Designing a minibinder against Arabidopsis ABCG3

The target is ABC transporter G family member 3 (ABCG3) from Arabidopsis thaliana, and the sequence used may be a single domain of it. The site combines a largely hydrophobic helix face with neighbouring loops.

Target sequence: IAWKDLTVTMKGKRKYSDKVVKSSNGYAFPGTMTVIMGPAKSGKSTLLRALAGRLPPSAKMYGEVFVNGSKSHMPYGSYGFVERETQLIGSLTVREFLYYSALLQLPGFLFQKRSVVEDAIQAMSLSDYANKLIGGHCYMKGLRSGERRRVSIARELVMRPHILFIDEPLYHLDSVSALLMMVTLKKLASMGCTLVFTIYQSSTEVFGLFDRICLLSNGNTLFFGETLACLQHFSNAGFPCPI

Starting minibinder, 87 residues: SPEDLQRLAEKIIELTREVFRALLLARQGDPETALRKIEDLERKLQELEDEIGKYSPEEAKRLQDEVEKLREWLEYIRKLIEFLLRE

Co-folded model of the target and the binder:
């Protein structure tokens, strides 16, 4: 997927339209992790949604988005989009939740859906949790935030997407859980899935796992390139590494 | 009592699982039996909600939220089963 001169405006009241993303350029290669980084209100979630074709009706997109060299809309089922906060069903086990999610979304034979579910469990390192209740409500012990986040991603994997967009996969995760998430996503990408996701900030260990960085600030792309080049770019400019 | 509230939570879990088992039954080719099961589960959910209503709003808030979530799933799955019955 690639984008060129991508501008997104939000329809303001009366005569005003705010540019949320300003002439952004970038690309994600198949089987890689491309990260959109930036602070709050940098436009990272808007850029992610623009690339996925998930902009709200109040938003207008200008510029071009290409998938495999084509400007066409991505076919249904060819991509996944993981929201920042995903509704899970605490009364189901992980396996049940994924299976019933597949039954609601996929045509086909029931045995094929079970295979897809088991693949998603393995891909997201959920094998030890598969028969545990998701929980988190009704006086029930449940999965911790790291496992819950992996379940939300696994739900999108049952569609077997070629491209996966994730809004803040590290949201509310501690440092150990965040590292495990990124290692899991790196392995998923190496198996052929193209990952594009947003991150507010990362530790040094997590940062080293990214293939490419799109750094946003106030809608502007400050840097786009490989992770090592990003470190060299800001080191040469005298910017300190965030903690 | 905390034990009573936990018992009610376990009933919500059981009902939720039965609702999704009815979905499975409908997809396996028996949507008529699945619909009758959904109708029975709607009745059981109402009885459970009535029992939860005997507790103070502070004690019962989380259980009432879960019942409302389950009611939304019941309605959604009922519509799916009714759609399958037209075929």
């Amino acid at each position: 997927i690639a984008w060129k001169d991508l501008t997104v405006t939000m329809k303001g009241k009366r005569k005003y339209s705010d540019k949320v993303v300003k002439s952004s350029n970038g690309y994600a290669f198949p089987g890689t992790m491309t990260v959109i980084m930036g602070p709050a209100k940098s436009g990272k979630s808007t850029l992610l949604r623009a690339l996925a074709g998930r902009l709200p009706p109040s938003a207008k997109m200008y510029g071009e988005v290409f998938v495999n060299g084509s400007k066409s809309h991505m076919p249904y089922g060819s991509y996944g989009f993981v929201e920042r906060e995903t509704q899970l069903i605490g009364s189901l086990t992980v396996r049940e939740f994924l299976y019933y999610s597949a039954l609601l979304q996929l045509p086909g034979f029931l045995f094929q859906k079970r295979s897809v579910v088991e693949d998603a469990i393995q891909a997201m390192s959920l094998s030890d949790y598969a028969n545990k209740l998701i929980g988190g409500h009704c006086y029930m012990k449940g999965l911790r935030s790291g496992e819950r986040r992996r379940v939300s991603i696994a739900r999108e994997l049952v569609m077997r997407p070629h491209i996966l967009f994730i809004d803040e996969p590290l949201y509310h995760l501690d440092s150990v859980s965040a590292l495990l998430m990124m290692v899991t996503l790196k392995k998923l990408a190496s198996m052929g899935c193209t990952l594009v996701f947003t991150i507010y900030q990362s530790s040094t260990e997590v940062f080293g796992l990214f293939d490419r960085i799109c750094l946003l600030s106030n809608g502007n792309t400050l840097f786009f390139g490989e992770t090592l080049a990003c470190l060299q770019h800001f080191s040469n400019a005298g910017f300190p590494c965030p903690i | 009592s905390p034990e009573d509230l936990q018992r009610l939570a376990e009933k919500i879990i059981e009902l939720t699982r039965e609702v999704f088992r009815a979905l499975l039954l409908a997809r396996q080719g028996d949507p008529e039996t699945a619909l009758r099961k959904i109708e029975d589960l709607e009745r059981k959910l109402q009885e459970l909600e009535d029992e939860i209503g005997k507790y103070s709003p502070e004690e019962a808030k989380r259980l009432q939220d879960e019942v409302e979530k389950l009611r939304e799933w019941l309605e959604y799955i009922r519509k799916l089963i009714e759609f399958l019955l037209r075929e």

All structures and binding effects here are computed, so experiments might show something different.

The binder initially meets the target through its first and third helices. Its Leu5, Ala9, Ile13, Leu63 and Glu66 lie against the target loop running from His137 to Met140. Its Phe20, Leu23, Leu24, Trp73 and Tyr76 cover the target helix around Tyr99, Tyr100 and Leu104, while its Arg17 forms a salt bridge with target Glu96. Every mutation is in the binder, and each mutant is compared with the working design, meaning the best so far.

What happens on changing arginine 21 to glutamate and arginine 27 to lysine?

Prediction: Binding is expected to stay about the same. Both positions are in the first helix. Position 21 only grazes target Tyr100 with either charge. Lys27 rests against target Leu103 but lacks arginine's hydrogen bond to its backbone, a loss that new contacts from binder Thr16 and Leu23 may offset. Neither mutation is kept.

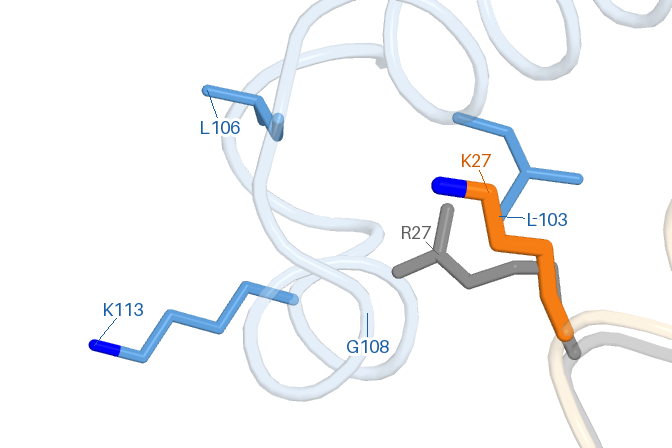
Arginine 27 to lysine, with the old side chain gray, the new one orange, and target residues, including Leu103 and Lys113, blue. Here and below, any dashes link polar atoms that lie close in one sampled model; the text goes by what most predictions agree on, which may be fewer bonds.

What if arginine 27 to lysine comes with lysine 69 to leucine?

Prediction: Predicted binding is slightly weaker, and the starting design stays. Here Lys27 retains the backbone hydrogen bond to target Leu103 and also meets target Phe111. Position 69, in the third helix, has no lasting target contact before or after, so the contacts do not explain the decline.

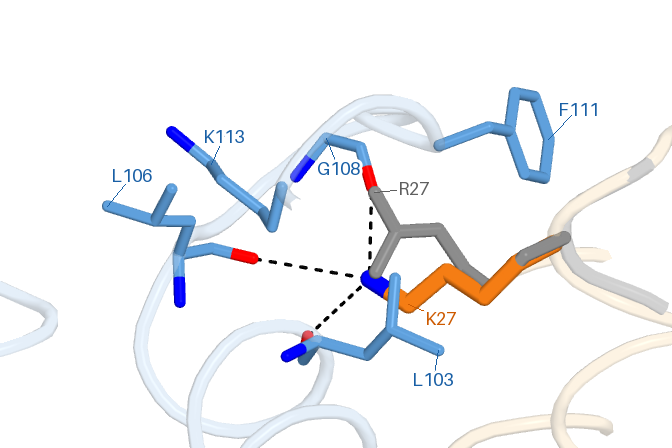
Arginine 27 to lysine, near target Leu103, Phe111 and Lys113.

How does arginine 27 to lysine fare alongside glutamine 28 to methionine?

Prediction: Predicted affinity hardly moves, and the pair is set aside. Lys27 only brushes target Leu103, Met28 gives up glutamine's contact with target Leu110, and binder Leu24 leaves target Tyr99. These contacts toward the end of the first helix may therefore contribute little.

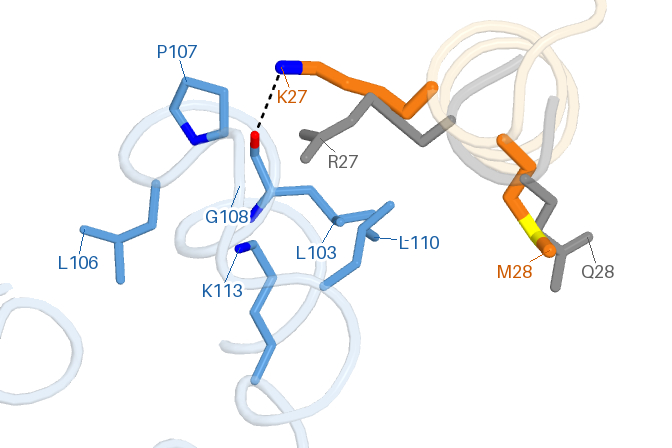
Arginine 27 to lysine and glutamine 28 to methionine, with target Leu103 and Leu110.

And arginine 27 to lysine with glutamate 59 to leucine?

Prediction: This is expected to neither help nor hurt. Lys27 preserves the hydrogen bond to target Leu103. In the third helix, the backbone of Glu59 bonds to target Tyr139, whereas Leu59 makes no stable contact, which suggests that this bond is dispensable. The working design is unchanged.

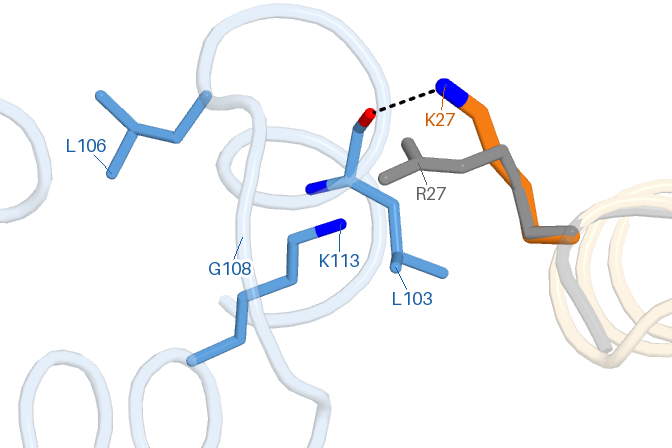
Arginine 27 to lysine, beside target Leu103, Leu106 and Lys113.

What comes of leucine 23 to phenylalanine together with arginine 27 to lysine?

Prediction: This mutant is expected to be a slightly stronger binder, and it becomes the working design. Leu23, in the first helix, touches target Leu104, while Phe23 spans both Leu103 and Leu104. Lys27 loses arginine's hydrogen bond and only skims Leu103. A broad aromatic ring plausibly covers these target leucines better, though the two mutations are not tested separately.

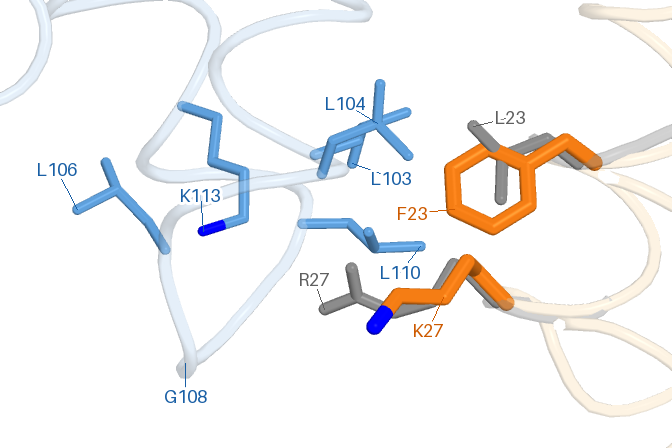
Leucine 23 to phenylalanine and arginine 27 to lysine, with target Leu103 and Leu104.

What follows from arginine 21 to tryptophan and phenylalanine 23 to leucine?

Prediction: Predicted affinity decreases, so neither is adopted. Trp21, like arginine, scarcely reaches target Tyr100, and Leu23 still meets target Leu103 and Leu104. Elsewhere, binder Gln6, Ile12 and Thr16 gain contacts, while Leu24, Glu59 and Leu63 lose some. The bulky tryptophan may find little to bury itself against, but these mixed shifts offer no clear cause.

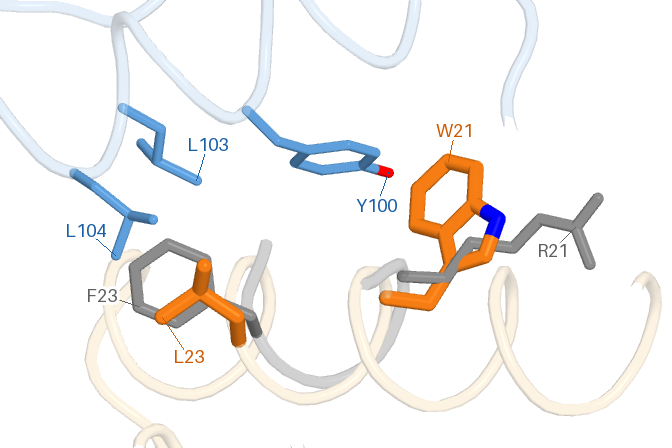
Arginine 21 to tryptophan and phenylalanine 23 to leucine, with target Tyr100, Leu103 and Leu104.

What about phenylalanine 23 to leucine with tyrosine 76 to tryptophan?

Prediction: The pair is expected to hurt and is dropped. Leu23 maintains the contacts with target Leu103 and Leu104. In the third helix, Trp76 settles against Leu104, which Tyr76 only grazes in the working design. That closer contact leaves the result unexplained.

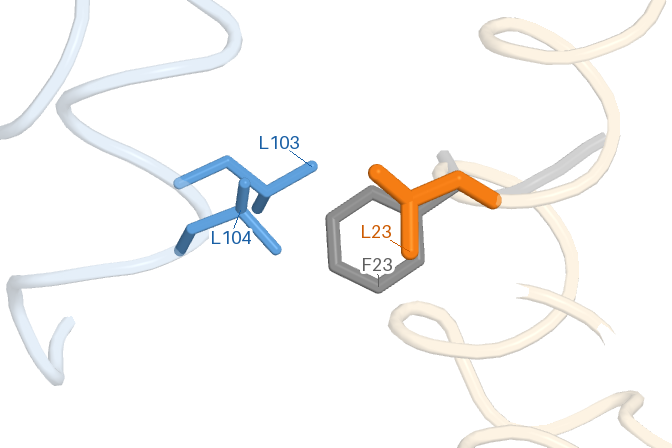
Phenylalanine 23 to leucine, beside target Leu103 and Leu104.

How does phenylalanine 23 to leucine do with lysine 69 to arginine?

Prediction: Modelled binding is about level, and the working design stands. Leu23 reaches the same target leucines, and position 69 remains positive and off the interface. Binder Ile12 gains contact with target Cys138, and binder Arg62 with target Tyr139. Any advantage of phenylalanine over leucine thus appears small.

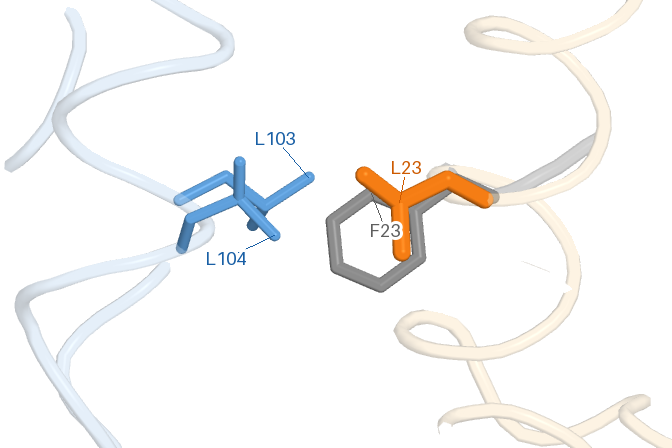
Phenylalanine 23 to leucine, with target Leu103 and Leu104.

What if phenylalanine 23 to leucine is paired with tyrosine 76 to leucine?

Prediction: This mutant is expected to be a weaker binder and is not kept. Leu23 holds on to target Leu104 but loses Leu103, and Leu76 lacks even tyrosine's light touch on Leu104. Thinner coverage of this hydrophobic patch may be responsible.

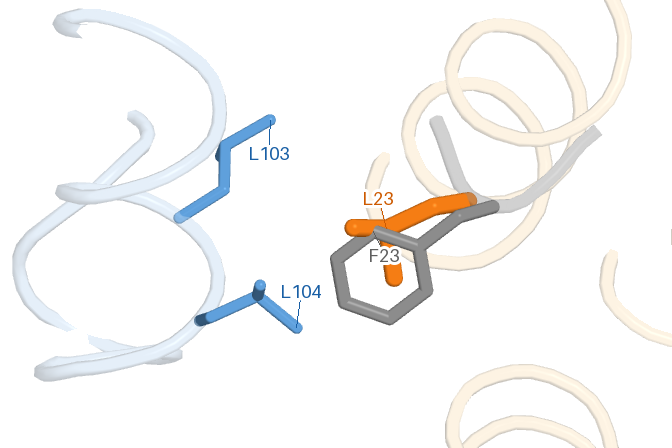
Phenylalanine 23 to leucine, near target Leu103 and Leu104.

And phenylalanine 23 to leucine with glutamate 59 to arginine?

Prediction: Predicted binding is essentially unchanged, so the working design remains. Leu23 contacts both target leucines, and Arg59 retains the hydrogen bond to target Tyr139. That bond uses the binder's backbone, which may be why reversing the side chain's charge is tolerated.

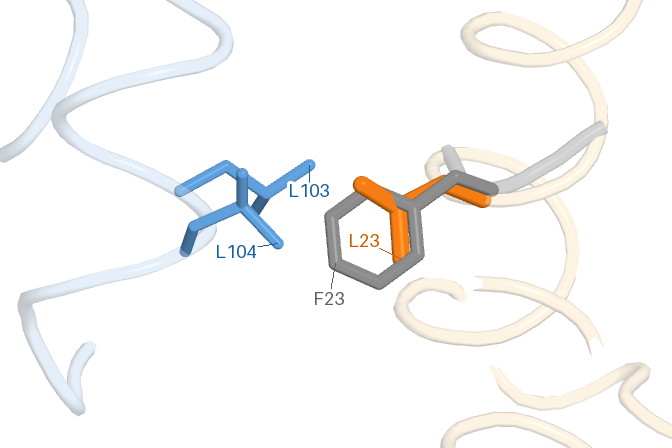
Phenylalanine 23 to leucine, shown with target Leu103 and Leu104.

What is the effect of arginine 62 to tyrosine and phenylalanine 83 to glutamate?

Prediction: Predicted affinity increases, and both third-helix mutations enter the working design. Where Arg62 meets only target Cys138, Tyr62 lies along His137, Cys138 and Tyr139. Binder Gln6 gains a hydrogen bond to the Tyr139 backbone, and binder Ala9 and Ile12 reach target Met140, although Glu59 loses its bond and Leu63 leaves Cys138. The flat ring may seat this loop more snugly. Position 83 stays away from the target, where glutamate could suit exposure to water, so neither mutation earns sole credit.

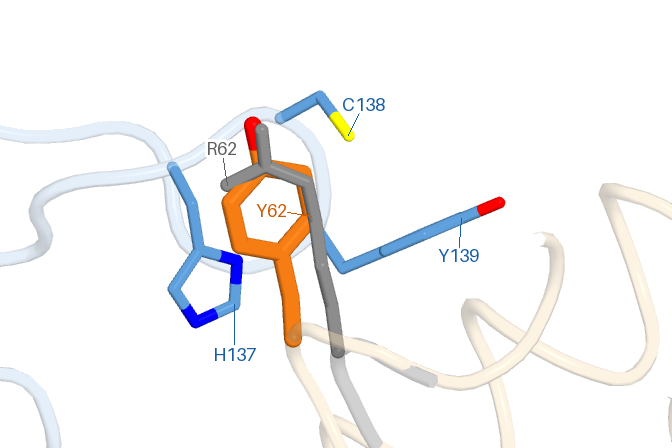
Arginine 62 to tyrosine, with target His137, Cys138 and Tyr139.

What do glutamate 59 to arginine and glutamine 64 to arginine do?

Prediction: Little change in affinity is expected, and the pair is not carried forward. Position 59 merely brushes target Tyr139 either way, and position 64, also in the third helix, stays off the interface. Binder Tyr62 and Leu63 lose contact with Tyr139 at no evident cost.

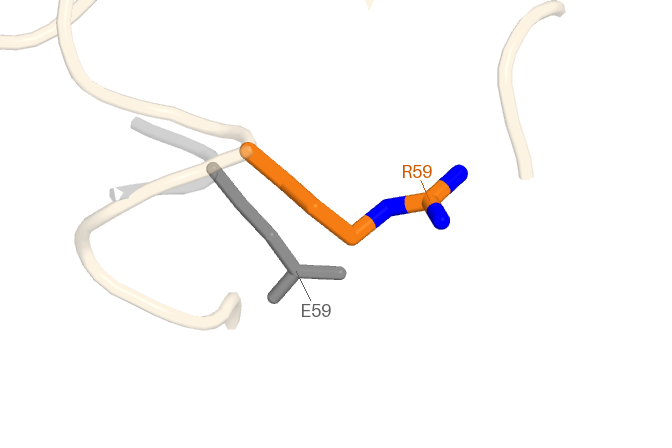
Glutamate 59 to arginine, with no target residue near enough to draw.

How about glutamate 10 to arginine with valine 19 to leucine?

Prediction: Computed binding is much the same, leaving the working design in place. Neither first-helix position engages the target before or after. Binder Lys27 comes near the similarly charged target Lys113, while binder Arg17 and Tyr62 lose packing against target Glu96 and Tyr139, respectively, with little apparent effect.

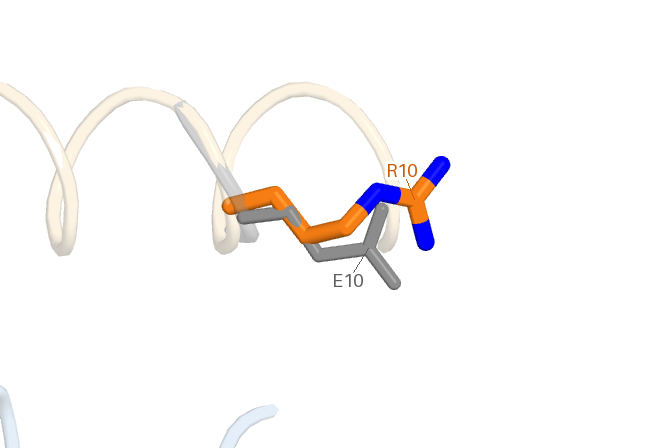
Glutamate 10 to arginine, with no target residue close enough to show.

What results from combining valine 19 to leucine, glutamate 51 to lysine, glutamate 58 to leucine and glutamate 59 to arginine?

Prediction: Predicted binding is slightly stronger, and all four are kept. Positions 19, 51 and 58, in the first, second and third helices, have no persistent target contact in either form, and position 59 still only skims target Tyr139. The contacts do not explain the gain. Altered helix packing or a less negative overall charge might contribute.

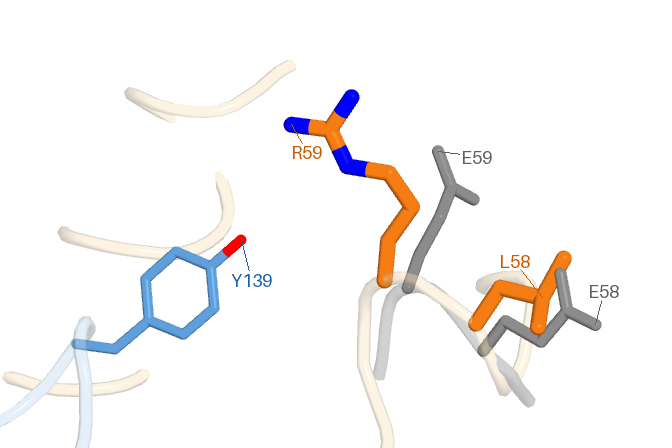
Glutamate 58 to leucine and glutamate 59 to arginine, with target Tyr139.

Which design is best overall?

That last mutant is, and it is expected to be a far stronger binder than the start, though its interface is modelled with only moderate confidence. It carries Leu19, Phe23, Lys27, Lys51, Leu58, Arg59, Tyr62 and Glu83.

Final sequence: SPEDLQRLAEKIIELTRELFRAFLLAKQGDPETALRKIEDLERKLQELEDKIGKYSPLRAKYLQDEVEKLREWLEYIRKLIEELLRE

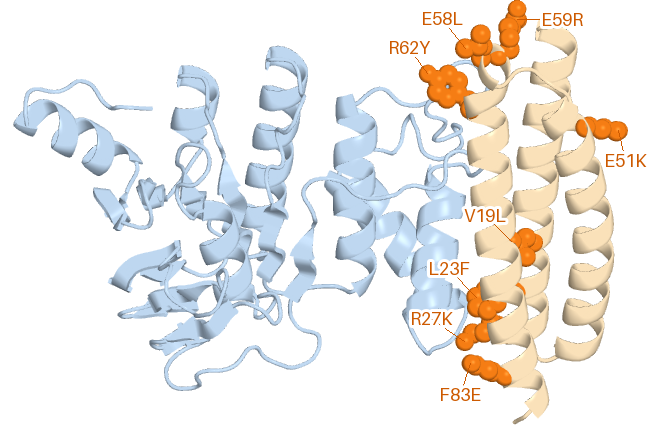
The final complex, with the target pale blue, the binder pale orange, and side chains that differ from the start as orange spheres.

What does this target want from a binder?

The predictions favor hydrophobic cover for the target helix and nearby loop: binder Phe20 against Ile89, Leu92 and Tyr100, Trp73 against Ile89 and Leu104, and phenylalanine at 23, with leucine close behind, across Leu103 and Leu104. A positive Arg17 complements target Glu96. At the target's His137 to Met140 loop, they favor nonpolar binder residues at 5, 9, 12, 13 and 63, hydrogen bonds from Gln6 and Glu66, and tyrosine at 62, tested only alongside Glu83. Of these interface positions, only 23 and 62 are varied, so the rest are supported by modelled contacts alone.

The hydrogen bonds from binder positions 27 and 59 appear optional. The predictions argue against tryptophan at 21, tryptophan or leucine in place of Tyr76 and, more mildly, leucine at 69, although each is tested only with a second mutation.